# Mutating a minibinder against bacterial isoaspartyl peptidase/L-asparaginase

The target is a bacterial isoaspartyl peptidase/L-asparaginase.

Target sequence: MSMAIIVHGGAGTITSDRAEIVQAGCRDAALIGWRILENGGSALDAVEAAVRALEDNPNYNAGRGACLTADGRIELDAGIMNGEKLNVGAVACVEYIKNPISLARKVMESPHVLLVGRGAQEFAREQGIPQCSFGDLLTERQYKRWKEAQSAGVETEEEPRYHRREVNRGSPREERHGTVGAVAVDTSGVLAAATSTGGIFNQYPGRVGDTPLVGCGFYADENAAVSCTGQGEDFARLLMAKRTADFVASGVSARDAAEAAIALLGARTGGTGGLIVVDRPGNVGFAWNSENMAHAYMTEGLDEPISGV

Starting binder sequence: GDEEFEELMEEFEEILENQEEYGDDFEEVLKEFLEEVQENEGLTPDQKHELTIQIFHAIDQFRLQKKEEEEEDDQ

Here is the predicted structure of the unmutated complex.
């Protein structure tokens, strides 16, 4: 009977002037989910609420605050999973949705697993998920970044990385693929995972990484719940969330599973990123090989969340 | 629709032409117009997107102009 929740605000480079504000948002999201668990709520409800809080916070690349595609739009991806019955729902390339994670929850409650684009947006209307405007999602920070990229002639995507054994990410500056996620275990021992993202900065329209792909950007079963962030194509190639859960299933601790998974990411792809894990006993694990990963967690015995970057 | 979009584009252009009369209030006028665009039920999402991008551009250009004037005055 050990509840736990850990959230992340994305892996990448976090400048020093932003370190506290992104940690504070992660602590707030962890507390929102924790209060649900404390009151006897489900892990699924806790991770959805935590991710919604991060989607509503303009300091993260998910929901409000998401980065722009090369053609100046905001395309959102999300996935959510209940470990008890392997129920999963996901959306990709949705526009004008404030909280894609809640739309993914509605998909999970339908016969579908993944809905994309216009069809997902029509499904949102059928399910009573309100649409927002582009201006509700756009922030000045993300507009300026996109405007600068258009002026400099920054290219979006060049070549598939899997043809190059030692491929670098390419951008030397504070780069940013950001993503938000949460994993939790409730008092019944049920695990859940949720991941949401605006994709990568200046991405090709319609690009989807790991986030809405079950087993890649999120996964939950009876052994573990995992949420990932980073160079999404590499996480997808390695089935990183499912692989991490399988490390835990084989008897590896949550901490060691997270570290092994990130080492594998680096060794097999040269890519960077991070992930968070919680196991059924309520142990949290996290690891990254990017410069930073914003995170926060609550476990039994803590008076307040522990956070970091 | 197209007619509502044209009317809002004309209103936007009028706001830009009157920048000097608004002075330091210009940015707030643009933000109020942005709210009008966001709440307009006659615009398609793509029309809202286009106007939103243009309004953000105008705000950014105004802020850059103010920064340059302040730096010259401090020299």

All structures and outcomes described here are computed predictions rather than measurements, and real binding may differ.

## Trial 1: Asp46Glu, His49Phe and Ile53Leu

Mutating the starting binder's third helix with Asp46Glu, His49Phe and Ile53Leu causes a large predicted loss. In the starting design, Asp46 forms a salt bridge with target Arg73. Binder His49 hydrogen-bonds to the backbone of target Gly72 and rests against Arg73 and Phe134, while binder Ile53 lies against target Phe134 and Tyr143.

The variant cannot be placed reliably on the target. Phenylalanine lacks histidine's hydrogen-bonding nitrogens, which is a plausible cause, but the three effects cannot be separated. The starting design remains the template, the best design so far and the basis for the next trial.

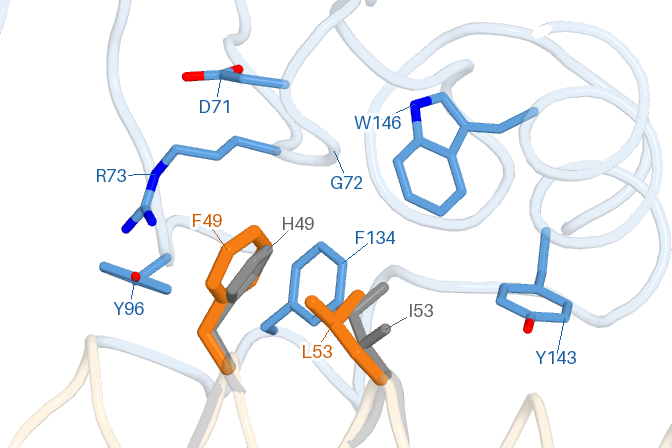
His49Phe and Ile53Leu are overlaid on the earlier pose near target Gly72, Arg73, Phe134 and Tyr143, with old side chains gray, new ones orange and target residues blue. Throughout, dashed lines are the polar contacts of just the one model drawn; the text follows the consensus of the predictions, so the two can differ.

## Trial 2: Gln38Asn

Gln38Asn, in the binder's second helix, is favored by the calculation. Glutamine lies against target Ser133 and Gly135 and hydrogen-bonds to the Gly135 backbone. Asparagine keeps both neighbors but bonds to Ser133 instead.

The shorter amide may fit better where this target loop enters a helix, even though binder His49 loses its packing against target Arg73. Asn38 joins the template.

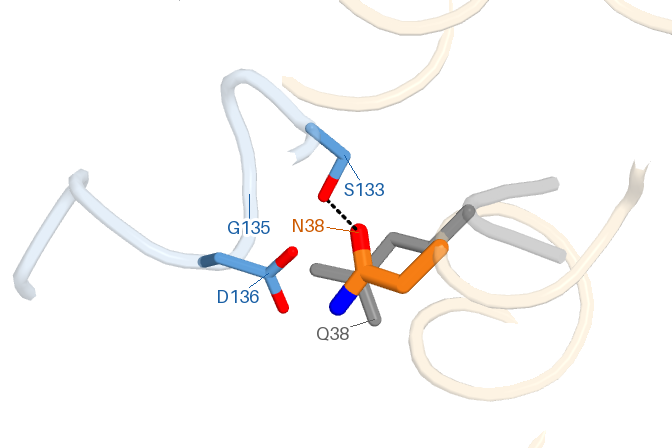
Gln38Asn is shown beside target Ser133, Gly135 and Asp136.

## Trial 3: Phe56Asp

With Phe56Asp in the third helix, predicted affinity decreases sharply. The template's phenylalanine sits among target Leu138, Thr139, Glu140 and Tyr143, whereas the variant has no dependable bound arrangement.

Aspartate removes a broad nonpolar surface and would put a negative charge near Glu140. Both probably contribute, and Phe56 is retained.

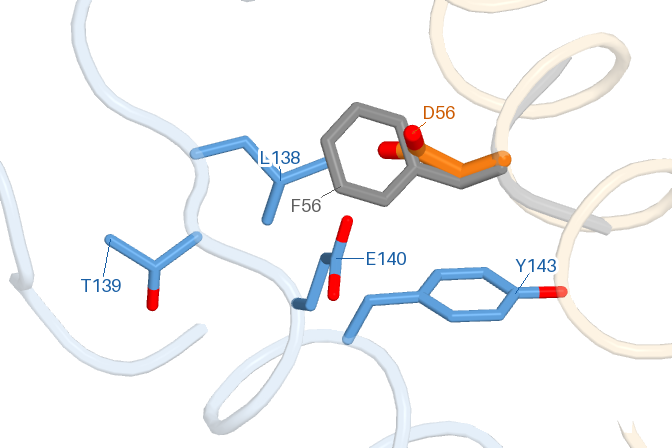
Phe56Asp is overlaid on the earlier pose among target Leu138, Thr139, Glu140 and Tyr143.

## Trial 4: Glu39Arg and Asp60Tyr

Combining Glu39Arg in the second helix with Asp60Tyr in the third yields a better predicted binder. Position 39 makes no persistent target contact with either side chain. At position 60, aspartate's salt bridge to target Lys147 gives way to tyrosine packing against Tyr143, Lys144 and Lys147.

Lysine has a long hydrocarbon stem, so a lysine-rich surface can accommodate an aromatic ring as well as an acid. This broader contact is the likely source of the gain, although neither mutation is tested alone. Both are carried forward.

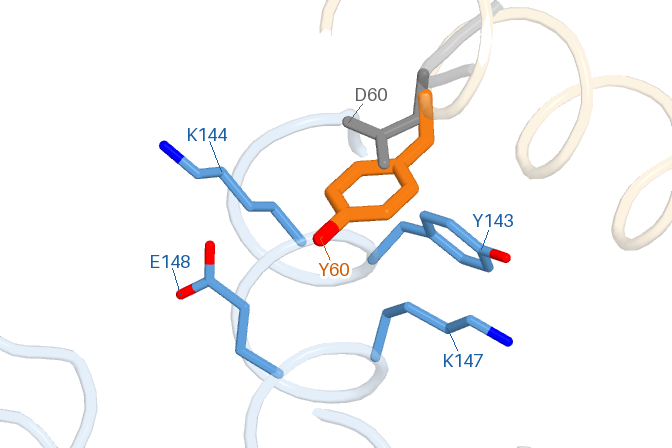
Asp60Tyr is shown with target Tyr143, Lys144, Lys147 and Glu148.

## Trial 5: Gln54Lys

Gln54Lys leaves predicted affinity essentially unchanged. Although position 54 belongs to the third helix, neither glutamine nor lysine engages the target consistently, so the added charge apparently finds no partner. The template keeps Gln54.

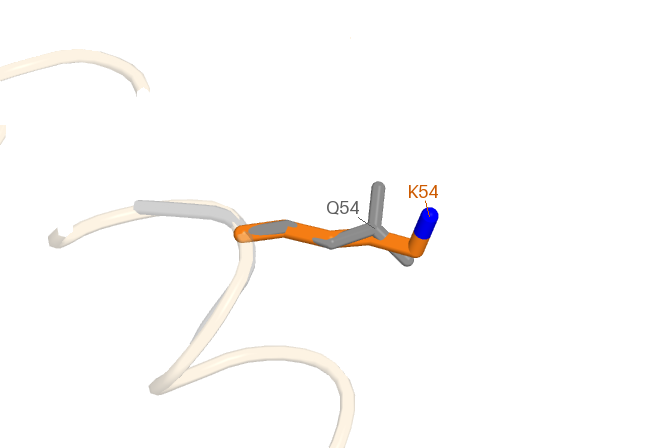
Gln54Lys is shown with no target residue near enough to draw.

## Trial 6: Arg63His

A predicted gain follows from Arg63His, farther along the third helix. Arginine forms a salt bridge with target Glu140, which histidine only grazes. A hydrogen bond between binder Asp46 and target Tyr96 also disappears.

These contacts do not explain the improvement, but they show that a modelled salt bridge need not be worth preserving. His63 enters the template.

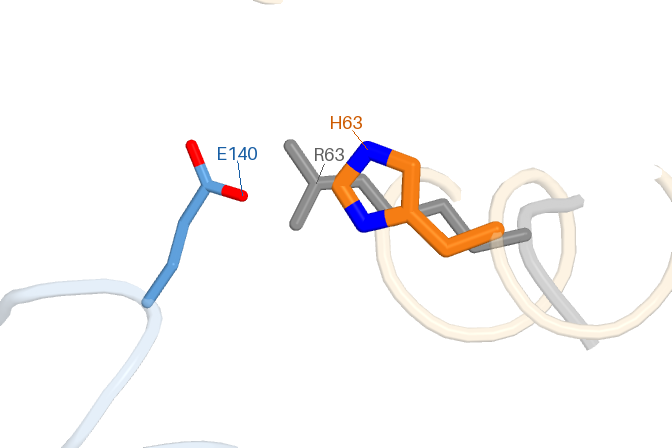
Arg63His is shown near target Glu140.

## Trial 7: Lys31Tyr

The calculation is roughly indifferent to Lys31Tyr in the second helix. Lysine's salt bridge with target Glu140 is replaced by a hydrogen bond and packing against the same residue.

Elsewhere, binder Asn38 exchanges its hydrogen bond to target Ser133 for one involving backbone, and binder Lys48 gains a bond to that serine. Binder Glu35 also approaches the similarly charged target Asp136. These changes may offset one another, and Lys31 stays.

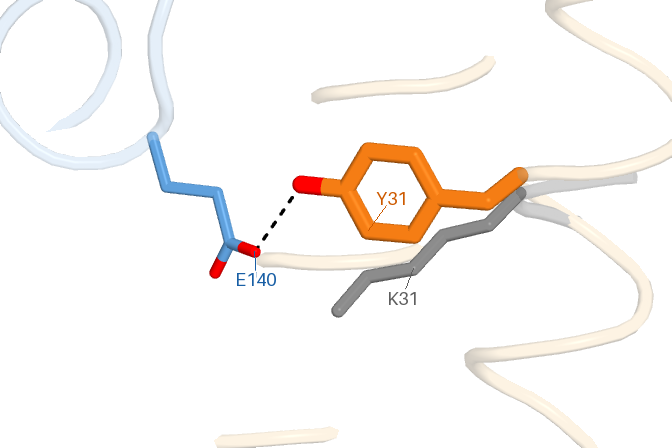
Lys31Tyr is shown beside target Glu140.

## Trial 8: Pro45Gln, Asp46Glu and Ile53Met

Predicted affinity increases when Pro45Gln, Asp46Glu and Ile53Met are made together in the third helix. Gln45 preserves proline's contact with target Tyr96 and adds a hydrogen bond to the backbone of Cys132. Glu46 maintains the salt bridge to target Arg73. Ile53 contacts only target Phe134 in the current template, whereas Met53 reaches Phe134, Tyr143 and Trp146. A flexible, unbranched methionine seems well suited to this aromatic cluster.

Binder Asn38 also switches to a backbone hydrogen bond with target Ser133 and gains contact with Asp136, while binder Lys48 bonds to Ser133. No single mutation can take the credit, and all three are kept. Asp46Glu also appears in Trial 1, so its presence here suggests that the earlier loss owes more to the accompanying mutations.

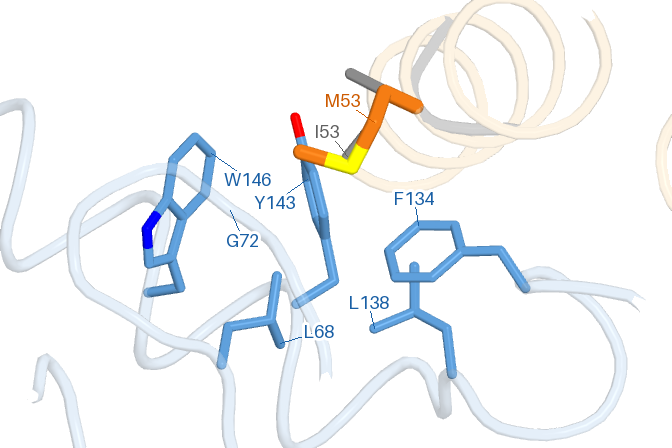
Ile53Met is shown with nearby target residues, including Phe134, Tyr143 and Trp146.

## Trial 9: Gln45Trp, Ile59Thr and Tyr60Gln

The third-helix combination of Gln45Trp, Ile59Thr and Tyr60Gln is strongly disfavored by the calculation. Trp45 lies against target Tyr96 and Gln131 but lacks the bond to the Cys132 backbone. Thr59 scarcely reaches target Glu140, against which isoleucine packs. Tyr60 spans target Tyr143, Lys144, Lys147 and Glu148, of which glutamine retains only Tyr143.

Other interactions vanish too: binder Lys31 loses its salt bridge to target Glu140, binder His49 its packing against target Arg73, and binder His57 its hydrogen bond to target Tyr143. The interface appears to loosen broadly, though the responsibility of each mutation is unresolved. The template is unchanged.

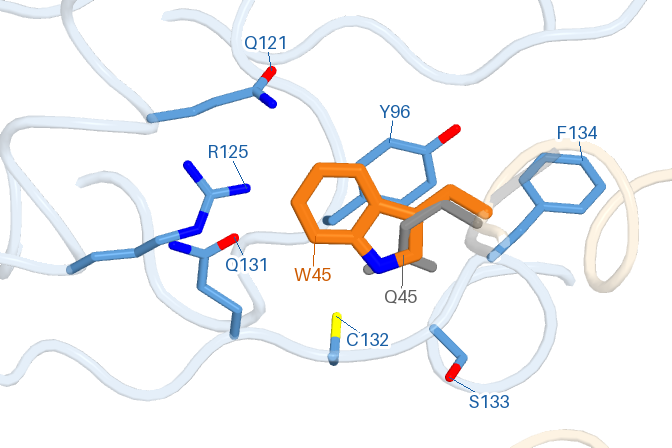
Gln45Trp is shown with target residues including Tyr96, Gln131 and Cys132.

## Trial 10: Leu16Ile and Glu50Asp

Leu16Ile in the first helix and Glu50Asp in the third produce no clear predicted gain or loss. Both preserve the character of the side chain, and neither position has a lasting target contact before or after. Neither is adopted.

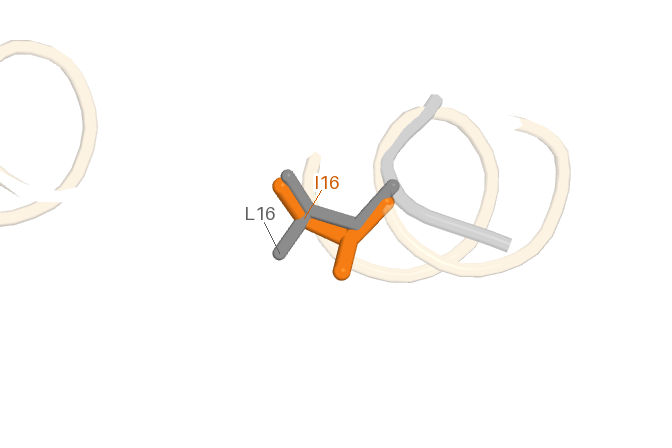
Leu16Ile is shown without target residues, as none lies close by.

## Trial 11: His49Glu and His57Ile

The variant carrying His49Glu and His57Ile in the third helix is a much poorer predicted binder. In the template, His49 bonds to the backbone of target Gly72 and packs against Arg73 and Phe134, while His57 bonds to target Tyr143. No trustworthy pose emerges for the variant.

Glutamate cannot reproduce histidine's ring or normally donate a hydrogen bond, and isoleucine's side chain forms none. Both variants that replace His49 suffer large losses, suggesting that it matters, but each includes other mutations. Both histidines remain.

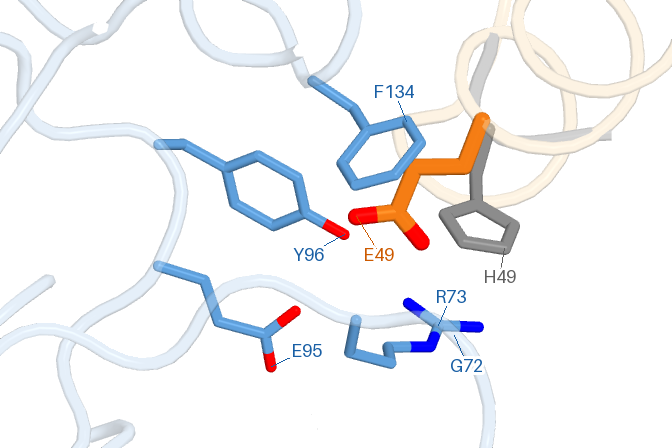
His49Glu is overlaid on the earlier pose near target Gly72, Arg73, Glu95, Tyr96 and Phe134.

## Trial 12: Glu7Arg and Asp73Asn

Predicted affinity holds about steady with Glu7Arg and Asp73Asn. These binder positions, in the first helix and near the end of the third, have no stable target contacts in either form. Making the binder less negative at these sites seems to matter little, and the template stands.

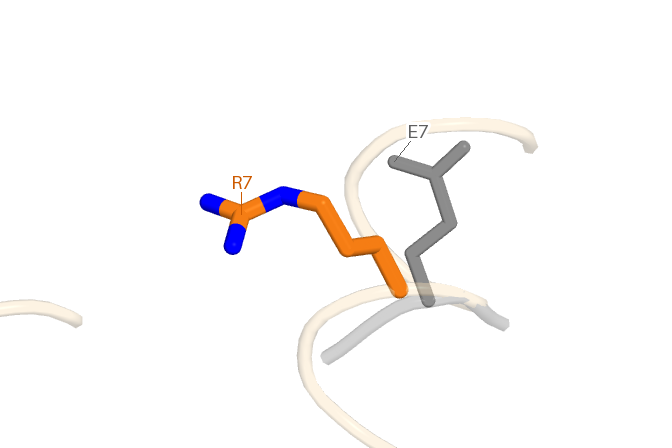
Glu7Arg is shown with no target residue in drawing range.

## Trial 13: Asp73Asn

On its own, Asp73Asn is also neutral in the calculation. Binder position 73 again makes no sustained contact. A hydrogen bond between binder Asn38 and target Asp136 is lost without evident cost, suggesting that it contributes little. Comparison with Trial 12 implies that Glu7Arg is nearly neutral too. Asp73 is retained.

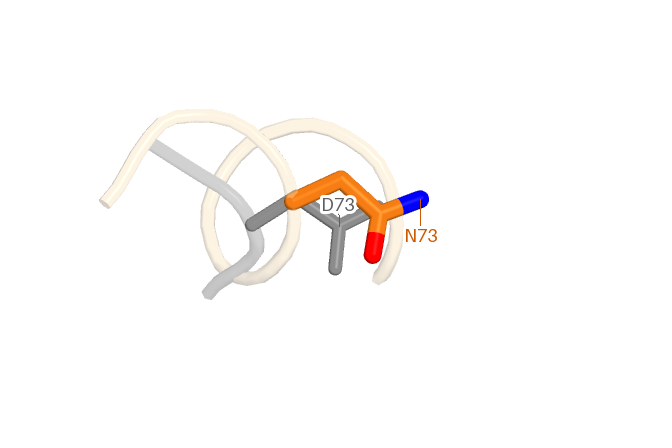
Asp73Asn is shown with no target residue close enough to include.

## Trial 14: His57Glu

His57Glu, in the third helix, gives a comparable predicted binder. Glutamate preserves the hydrogen bond to target Tyr143 and adds a salt bridge to Lys147. The cost of removing water from the charged groups may cancel the benefit of pairing them.

Histidine is therefore replaceable here, at least by another hydrogen-bonding residue, although this does not settle the role of isoleucine in Trial 11. The template keeps His57.

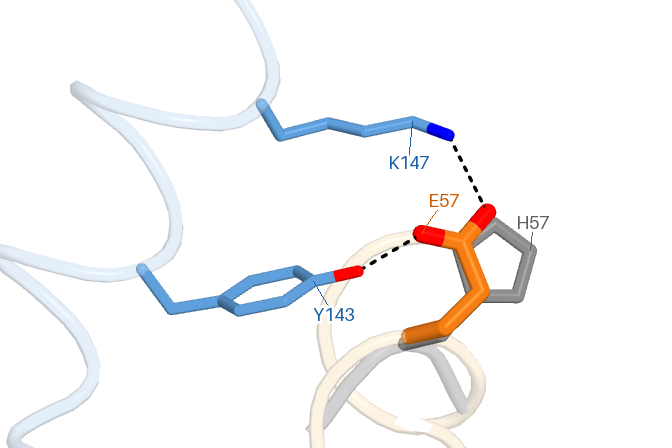
His57Glu is shown with target Tyr143 and Lys147.

## Trial 15: Glu27Leu and Ile59Gln

Pairing Glu27Leu in the second helix with Ile59Gln in the third makes little difference to predicted affinity. Leu27 removes a negative charge near target Glu140 but makes no regular contact itself. Gln59 packs against Glu140 as isoleucine does.

Binder His63 gains a hydrogen bond to Glu140, while binder Lys31 loses its salt bridge there. The exchanges plausibly balance, and neither mutation is kept.

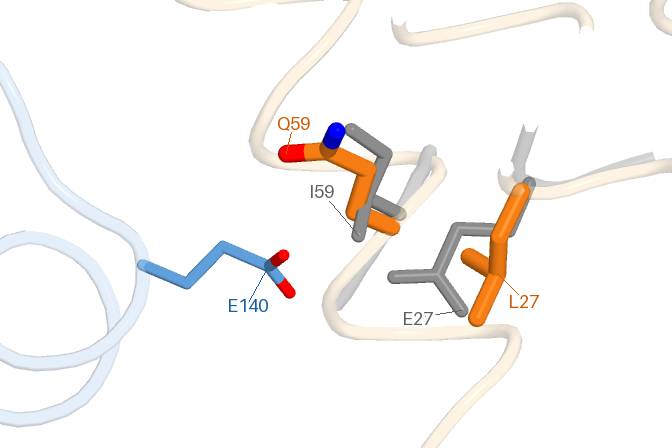
Ile59Gln and Glu27Leu are shown around target Glu140.

## The final design and what the target favors

The best design is the template established in Trial 8. It carries Gln38Asn, Glu39Arg, Pro45Gln, Asp46Glu, Ile53Met, Asp60Tyr and Arg63His. It is a far better predicted binder than the starting design, and its interface is modelled with confidence.

Final binder sequence: GDEEFEELMEEFEEILENQEEYGDDFEEVLKEFLEEVNRNEGLTQEQKHELTMQIFHAIYQFHLQKKEEEEEDDQ

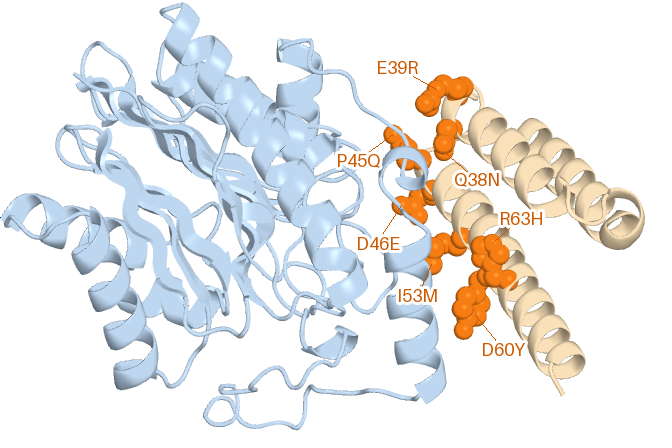
The final complex is shown with the target pale blue, the binder pale orange and side chains that differ from the start as orange spheres.

The predictions favor a binder whose third helix lays large nonpolar and aromatic side chains along the target from Phe134 to Glu148. Binder Phe56 occupies the center, against target Leu138, Thr139, Glu140 and Tyr143. Binder Met53 reaches the aromatic cluster, Tyr60 covers the lysine-bearing helix, and Thr52 and Ile59 add packing. The evidence for Phe56 comes from a single mutation, whereas that for Met53 and Tyr60 comes from combinations.

Around this core, the favored designs use polar side chains of suitable reach: a short amide at 38 beside target Ser133, glutamine at 45 for the Cys132 backbone, an acid at 46 for Arg73, and histidine at 49 for the Gly72 backbone. Position 57 accepts histidine or glutamate as a partner for target Tyr143.

The predictions argue against aspartate at 56 and against combinations that replace His49 or shrink the side chains at 59 and 60. They give little reason to pursue extra salt bridges: histidine is preferred to arginine at 63, and a new charge pair at 57 brings no clear gain. Mutations confined to positions away from the interface leave predicted affinity about the same.